The target was a phage tail assembly protein from Acinetobacter: MEPTQEQIETTQTIANPNEKVIELETPIMIGGSQVTHVTVRKPSVPALSGVSLQEIYTTQVDALVKVLPKVTSPQLPAVVIAAMDPVDLAQLGGAVVYFLMPKSQRAVMDAQLSPA

The starting design was an 88-residue minibinder: SKSKKKIKKAFVKIIENIRKIPKTKDEKKKKKYFKEIDKSIDEMVKYNKKENKKLILFFLFRIQMGFKAFKEYEDADKIEQKIIKIVQ

Computed backbone of the complex, before any changes:
Amino acid sequence: MEPTQEQIETTQTIANPNEKVIELETPIMIGGSQVTHVTVRKPSVPALSGVSLQEIYTTQVDALVKVLPKVTSPQLPAVVIAAMDPVDLAQLGGAVVYFLMPKSQRAVMDAQLSPA
Amino acid sequence: SKSKKKIKKAFVKIIENIRKIPKTKDEKKKKKYFKEIDKSIDEMVKYNKKENKKLILFFLFRIQMGFKAFKEYEDADKIEQKIIKIVQ
């Protein structure tokens, strides 16, 4: 499935702190189109319902199959998630983890990084 | 970059072994999983330079949360010490 026009416009016009773009190590096929980048949105509380944070932190496939379809553009089907390159799955789960980290942990990481 | 790919691959291996710990009763196998985790963490932190610090710290926080989730608090404390060294 291709990104919606609204999703494309958001990605192109605004550096959005509630979204992270992940470049895939192994491009995937969604609806016959090659996908090289996946945008992960900050999850809402309902998007996390029925999934433990510990499962997300440790890249449990069963948990990510439930959460990632709700927060990715293009939307990733469960079957695609289950078959993804493990590095890409870890990176997508990492994007979710980043939005859920306590501010103190994020501040530690951010203090180590020069921009870019 | 090649170092970031190696860091990511090491993280995947670490997490794969962490997920095995609660699924095994065999203490010999569990000890092997911990040994492999330690080895892979050492491989990952070898790439601790400015461009990789954020990625390594992020993965160490995730590993620490994995250990805490399985009540492996001594191993989580060891990760905290690695984080402190990187931040210095």

The binder met the target mainly through two helices. Helix 1 lay against the target's T58 to Q60 and P86 to Q91. Helix 3 ran from the target's Q54 and Y57, across a largely nonpolar surface around G94, V97 and M109, to D110 and Q112. All structures and binding outcomes here were predicted by a model, and none was measured.

## Mutant 1: F58Y and V87W

The first mutant combined F58Y in binder helix 3 with V87W in helix 4, and computed binding went down sharply. F58 had rested against the target's G94, V97, Y98, M101 and M109, and the binder's V87 against target Q112. Both edits added bulk, but the mutant could not be placed reliably, so neither could be singled out.

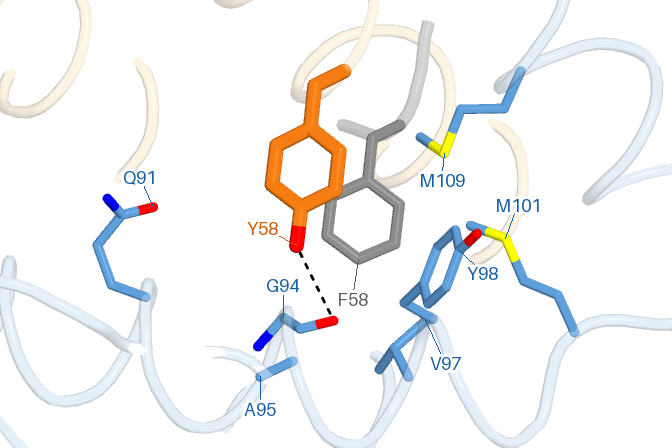
F58Y is shown with the old side chain in gray, the new one in orange and target residues, including G94, V97, Y98 and M109, in blue. In every panel, a dashed line is a polar contact in that particular model; the text counts only contacts that most of the models share.

## Mutant 2: V12I

With V12I in helix 1, predicted affinity was lower than for the starting design. Valine touched the target's P86 and V87, and so did isoleucine. The extra carbon may have fitted less comfortably, though the unchanged contacts did not explain the loss.

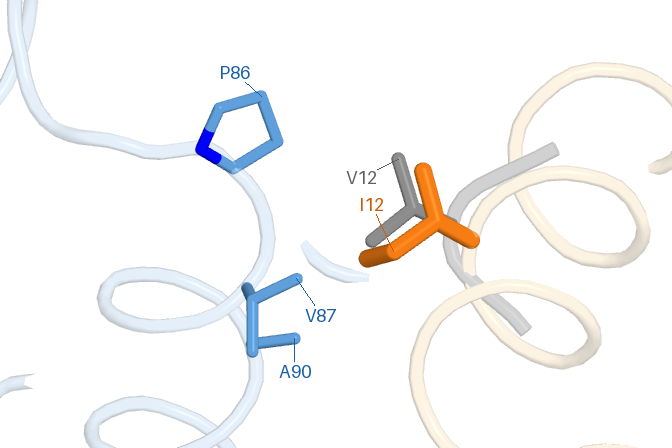
V12I is shown beside the target's P86, V87 and A90.

## Mutant 3: R19I

Further along helix 1, R19I sent computed binding down. Arginine had hydrogen-bonded to the backbone of target T58 and T59 and leaned on Q60, whereas isoleucine only touched T58. A hydrocarbon side chain cannot donate a hydrogen bond, which probably made it a poor partner for this stretch of backbone.

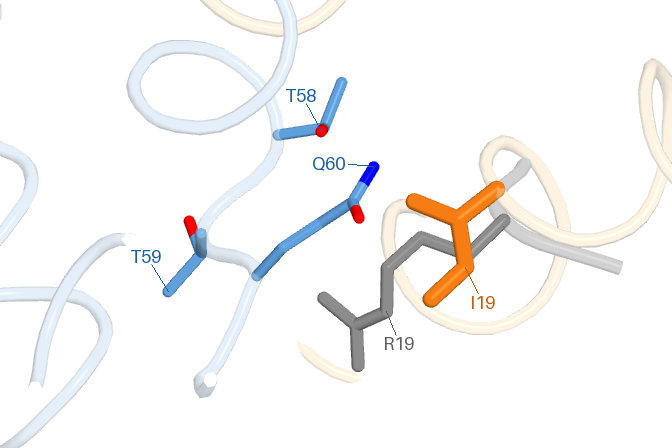
R19I appears with the target's T58, T59 and Q60.

## Mutant 4: V87L

The edit V87L in binder helix 4 left predicted affinity about the same. The side chain traded a contact with target Q112 for one with V108, apparently an even exchange. The starting sequence remained the best design so far.

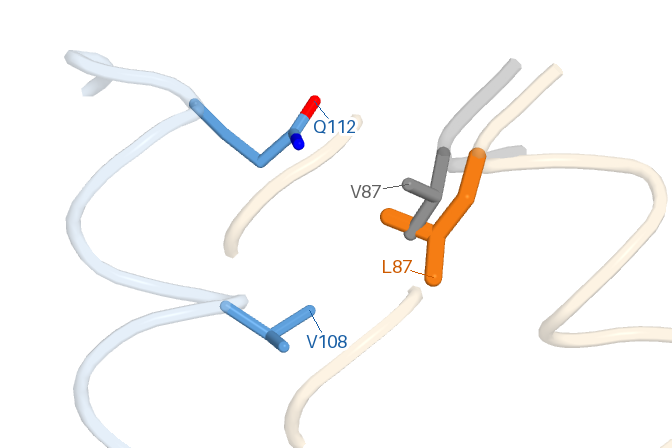
The binder's V87L is shown near target V108 and Q112.

## Mutant 5: K8Q and F58I

Pairing K8Q in helix 1 with F58I in helix 3 made predicted affinity much lower. K8 had formed a salt bridge with target E25 and touched V87 and Q91. Glutamine removed that charge, while isoleucine replaced the flat ring over target G94 with a branched side chain. Either could have hurt, and no dependable complex emerged to tell them apart.

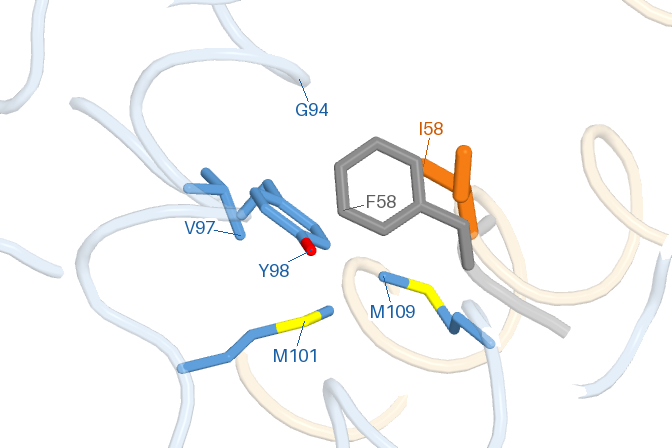
F58I is shown among the target's G94, V97, Y98, M101 and M109.

## Mutant 6: F61V

Computed binding for F61V, in helix 3, went down. Phenylalanine had spanned the target's M101, Q105, V108 and M109, but valine reached only M109. Elsewhere, the binder's M65 and A69 gained contacts, while K5 and K54 lost their salt bridges. Valine was probably too short to cover this broad patch.

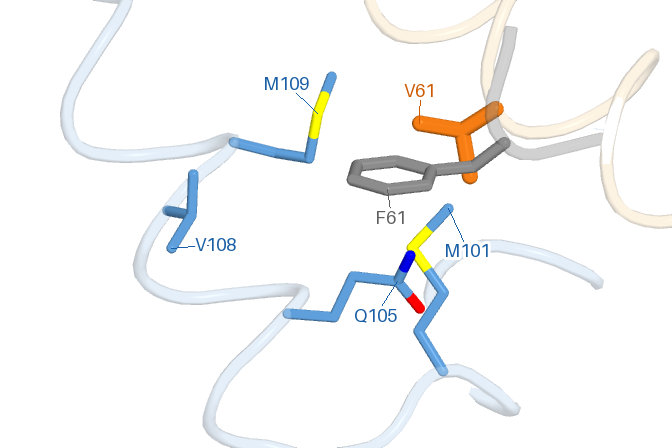
F61V appears against target M101, Q105, V108 and M109.

## Mutant 7: V12L

Back in helix 1, V12L gave lower predicted affinity. Leucine kept the contact with target P86 but lost V87. Nearby, the binder's K5, K8 and F11 let go of target E25, Q91 and A90, respectively, suggesting that the longer side chain disturbed the seating of the helix.

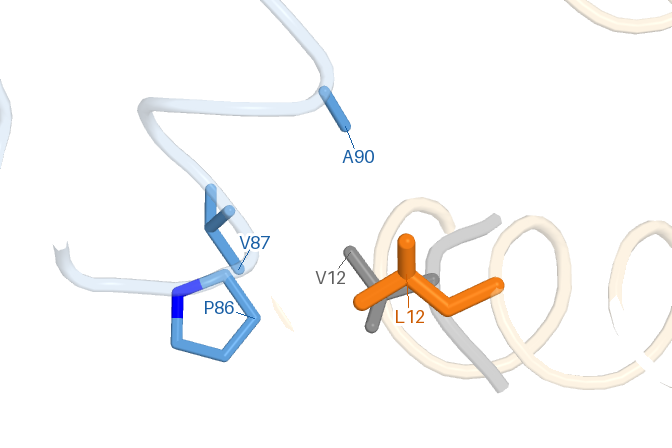
V12L is shown with target P86, V87 and A90.

## Mutant 8: R19Q

With R19Q in helix 1, computed binding went up. Glutamine kept a hydrogen bond to the backbone of target T58 and the contact with Q60, though not the bond to T59. The binder's R62 also gained a contact with target Y57. Set beside R19I, this suggested that position 19 needed a hydrogen-bond donor but could do without a charge. This mutant became the best design so far.

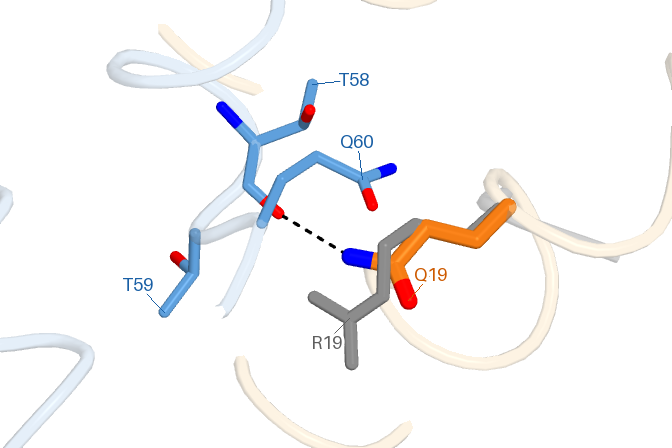
R19Q is shown beside target T58, T59 and Q60.

## Mutant 9: V12I and K53Y

Adding V12I and K53Y to the R19Q design drove computed binding far down. V12 had touched target P86 and V87, and K53, in helix 3, had touched Q112; the new arrangement was too uncertain to read. V12I alone had cost less in the starting design, so the tyrosine may have contributed, but it was never tested separately.

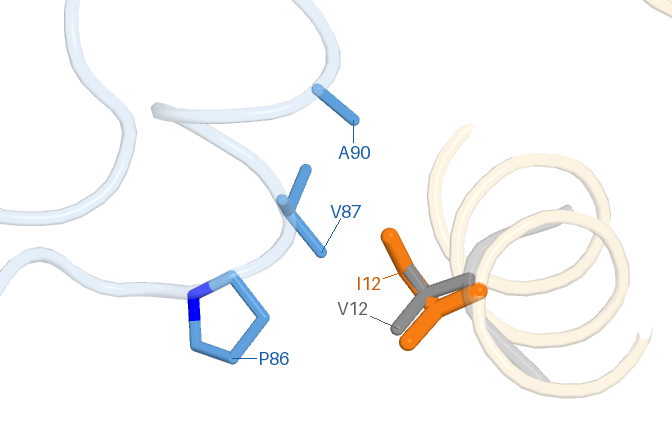
V12I appears next to the target's P86, V87 and A90.

## Mutant 10: F11N and V12E

When F11N and V12E were made together in helix 1, predicted affinity was far lower. F11 had rested on target A90, and V12 on P86 and V87, but neither replacement held a stable contact. The binder's K8 and I15 lost packing too. A polar amide and a charged carboxylate are costly to bury, so the pair probably loosened the helix from this nonpolar patch.

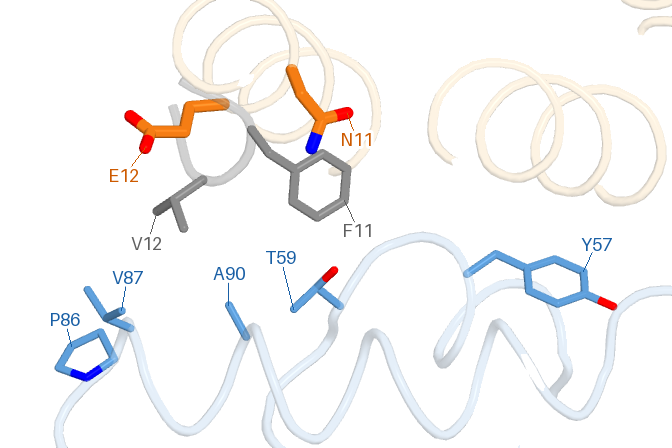
F11N and V12E are shown with target Y57, T59, P86, V87 and A90.

## Mutant 11: V12A

Trimming the side chain with V12A brought computed binding down. Alanine still touched target V87 but no longer reached P86, and a new contact between binder I18 and target T58 evidently did not compensate. With larger and smaller replacements both faring worse, valine seemed well matched to the space.

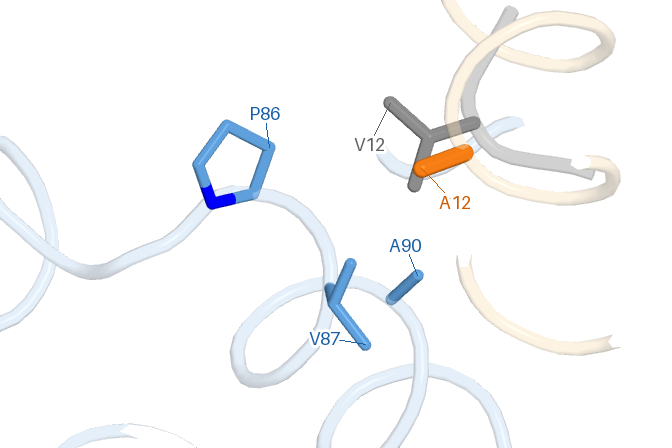
V12A is shown facing target P86, V87 and A90.

## Mutant 12: F58H

The helix 3 edit F58H made predicted affinity much higher. Histidine kept phenylalanine's contacts with target G94, V97 and M109 and gave up Y98 and M101. No new hydrogen bond appeared, so the contacts alone did not explain the gain. Perhaps a smaller, more polar flat ring sat more easily here than phenylalanine, tyrosine or branched isoleucine, although the last two were tried only alongside other edits. F58H joined R19Q in the best design so far.

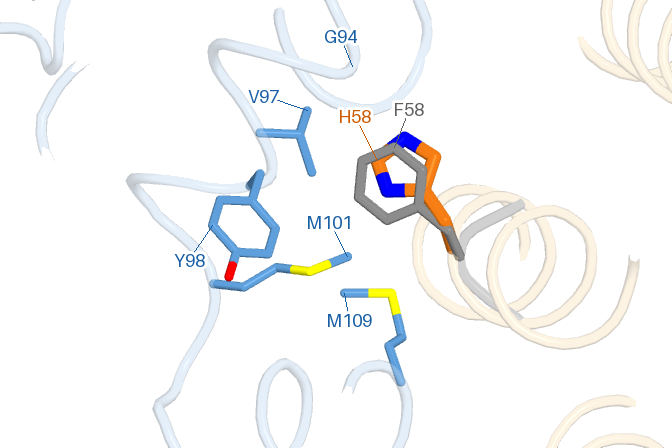
F58H appears among target G94, V97, Y98, M101 and M109.

## Mutant 13: I15L

On that new background, I15L in helix 1 sent computed binding steeply down. Isoleucine had touched only target T58, while leucine also reached T59 and A90. Other contacts formed too, but the binder's R62 lost its packing against target Y57. Moving the branch point outward may have crowded this region, despite the wider contact.

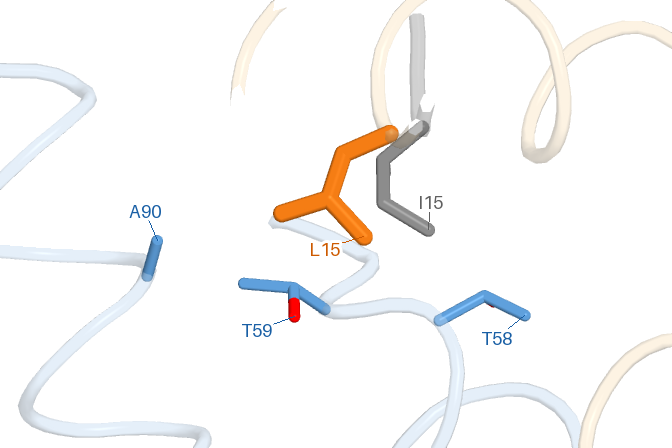
I15L is shown with the target's T58, T59 and A90.

## Mutant 14: G66S

After G66S in helix 3, predicted affinity was much lower. Glycine had just grazed target T58, and serine made only glancing contact with Y57 and T58. Again, binder R62 lost its packing against target Y57. There may have been little room for a side chain, though such small contact changes did not fully explain so large a drop.

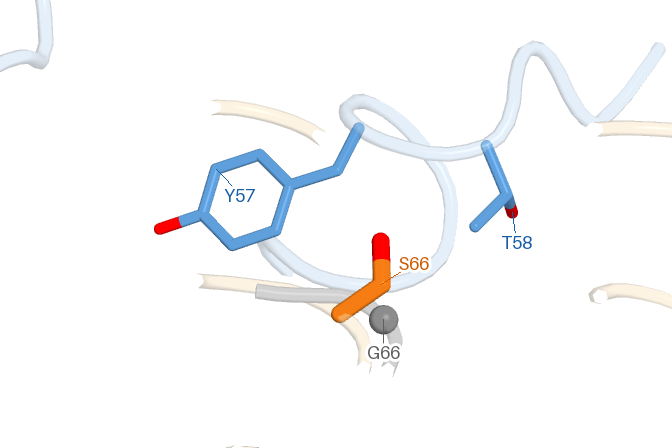
G66S appears beside target Y57 and T58.

## Mutant 15: I15V and K54R

Together, I15V in helix 1 and K54R in helix 3 moved computed binding up. Valine kept the contact with target T58. Lysine had touched target M109 and formed a salt bridge with D110; arginine retained both, added a salt bridge with E9 and reached Q112 and L113. It also came near the target's positively charged K20, and binder L57 lost contact with target M109.

Arginine's broad charged group plausibly suited the acidic residues here, but neither edit was tested alone. Both were carried into the best design so far.

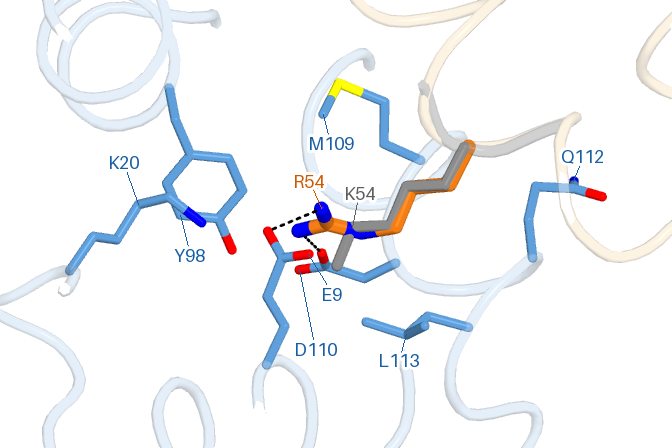
K54R is shown with target residues including E9, K20, M109, D110, Q112 and L113.

## Mutant 16: M65L and F70L

With M65L and F70L, both in helix 3, computed binding went down a long way. Methionine had lain across target L53, Q54 and Y57, whereas leucine kept only Y57. Position 70 merely brushed target Q54 before and after, and binder R62 once more lost its packing against Y57. Losing methionine's flexible reach was a plausible cause, though F70L could not be excluded. Neither edit was kept.

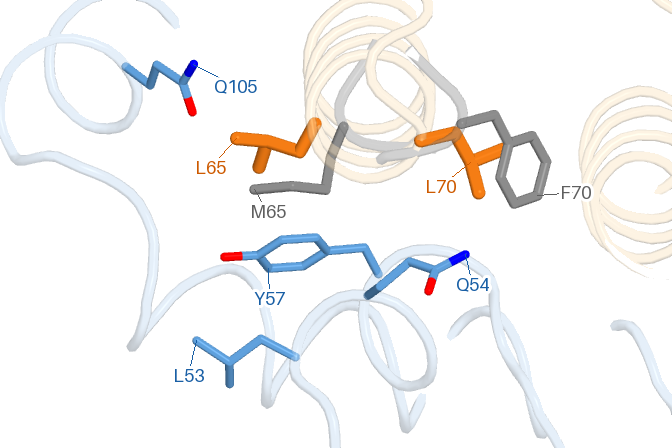
M65L and F70L appear with target L53, Q54, Y57 and Q105.

## What the predictions favored

The best design overall was mutant 15, which carried I15V, R19Q, K54R and F58H and had much higher predicted affinity than the start: SKSKKKIKKAFVKIVENIQKIPKTKDEKKKKKYFKEIDKSIDEMVKYNKKENKRLILHFLFRIQMGFKAFKEYEDADKIEQKIIKIVQ

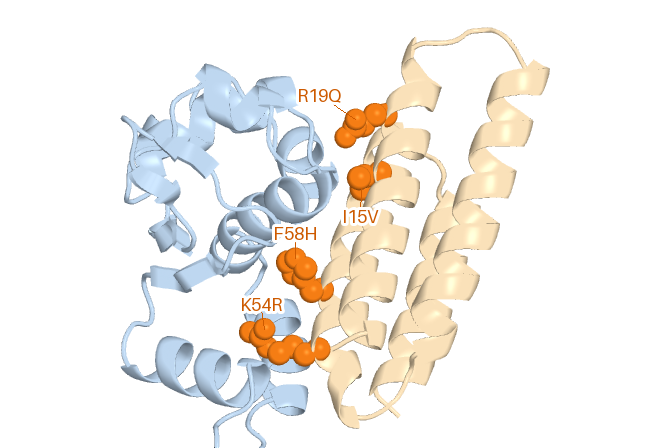
The whole final complex is shown with the target in pale blue, the binder in pale orange and the side chains that differ from the start as orange spheres.

On binder helix 1, the predictions favored nonpolar side chains against the target's P86, V87 and A90, with phenylalanine at 11 and valine at 12. Position 15 accommodated a side chain branched close to the backbone, valine or isoleucine, against target T58. Position 19 did best with glutamine, a neutral hydrogen-bond donor to the target's backbone.

On helix 3, they favored histidine at 58 over target G94 and V97, the largest gain from a single edit, and a large aromatic ring at 61. The best design also had arginine at 54, pairing with target E9 and D110, methionine at 65 and glycine at 66. Binder R62 was never edited, but it hydrogen-bonded to target T59 and the backbone of Y57 and A90, and loss of its packing against Y57 repeatedly accompanied large drops in computed binding.

The predictions argued against resizing V12, making positions 11 and 12 polar together, placing leucine at 15, removing the donor at 19, shrinking F61 or adding a side chain at 66. Fit appeared to matter more than breadth of contact: predicted affinity was much lower when L15 reached more of the target, and much higher when H58 touched less.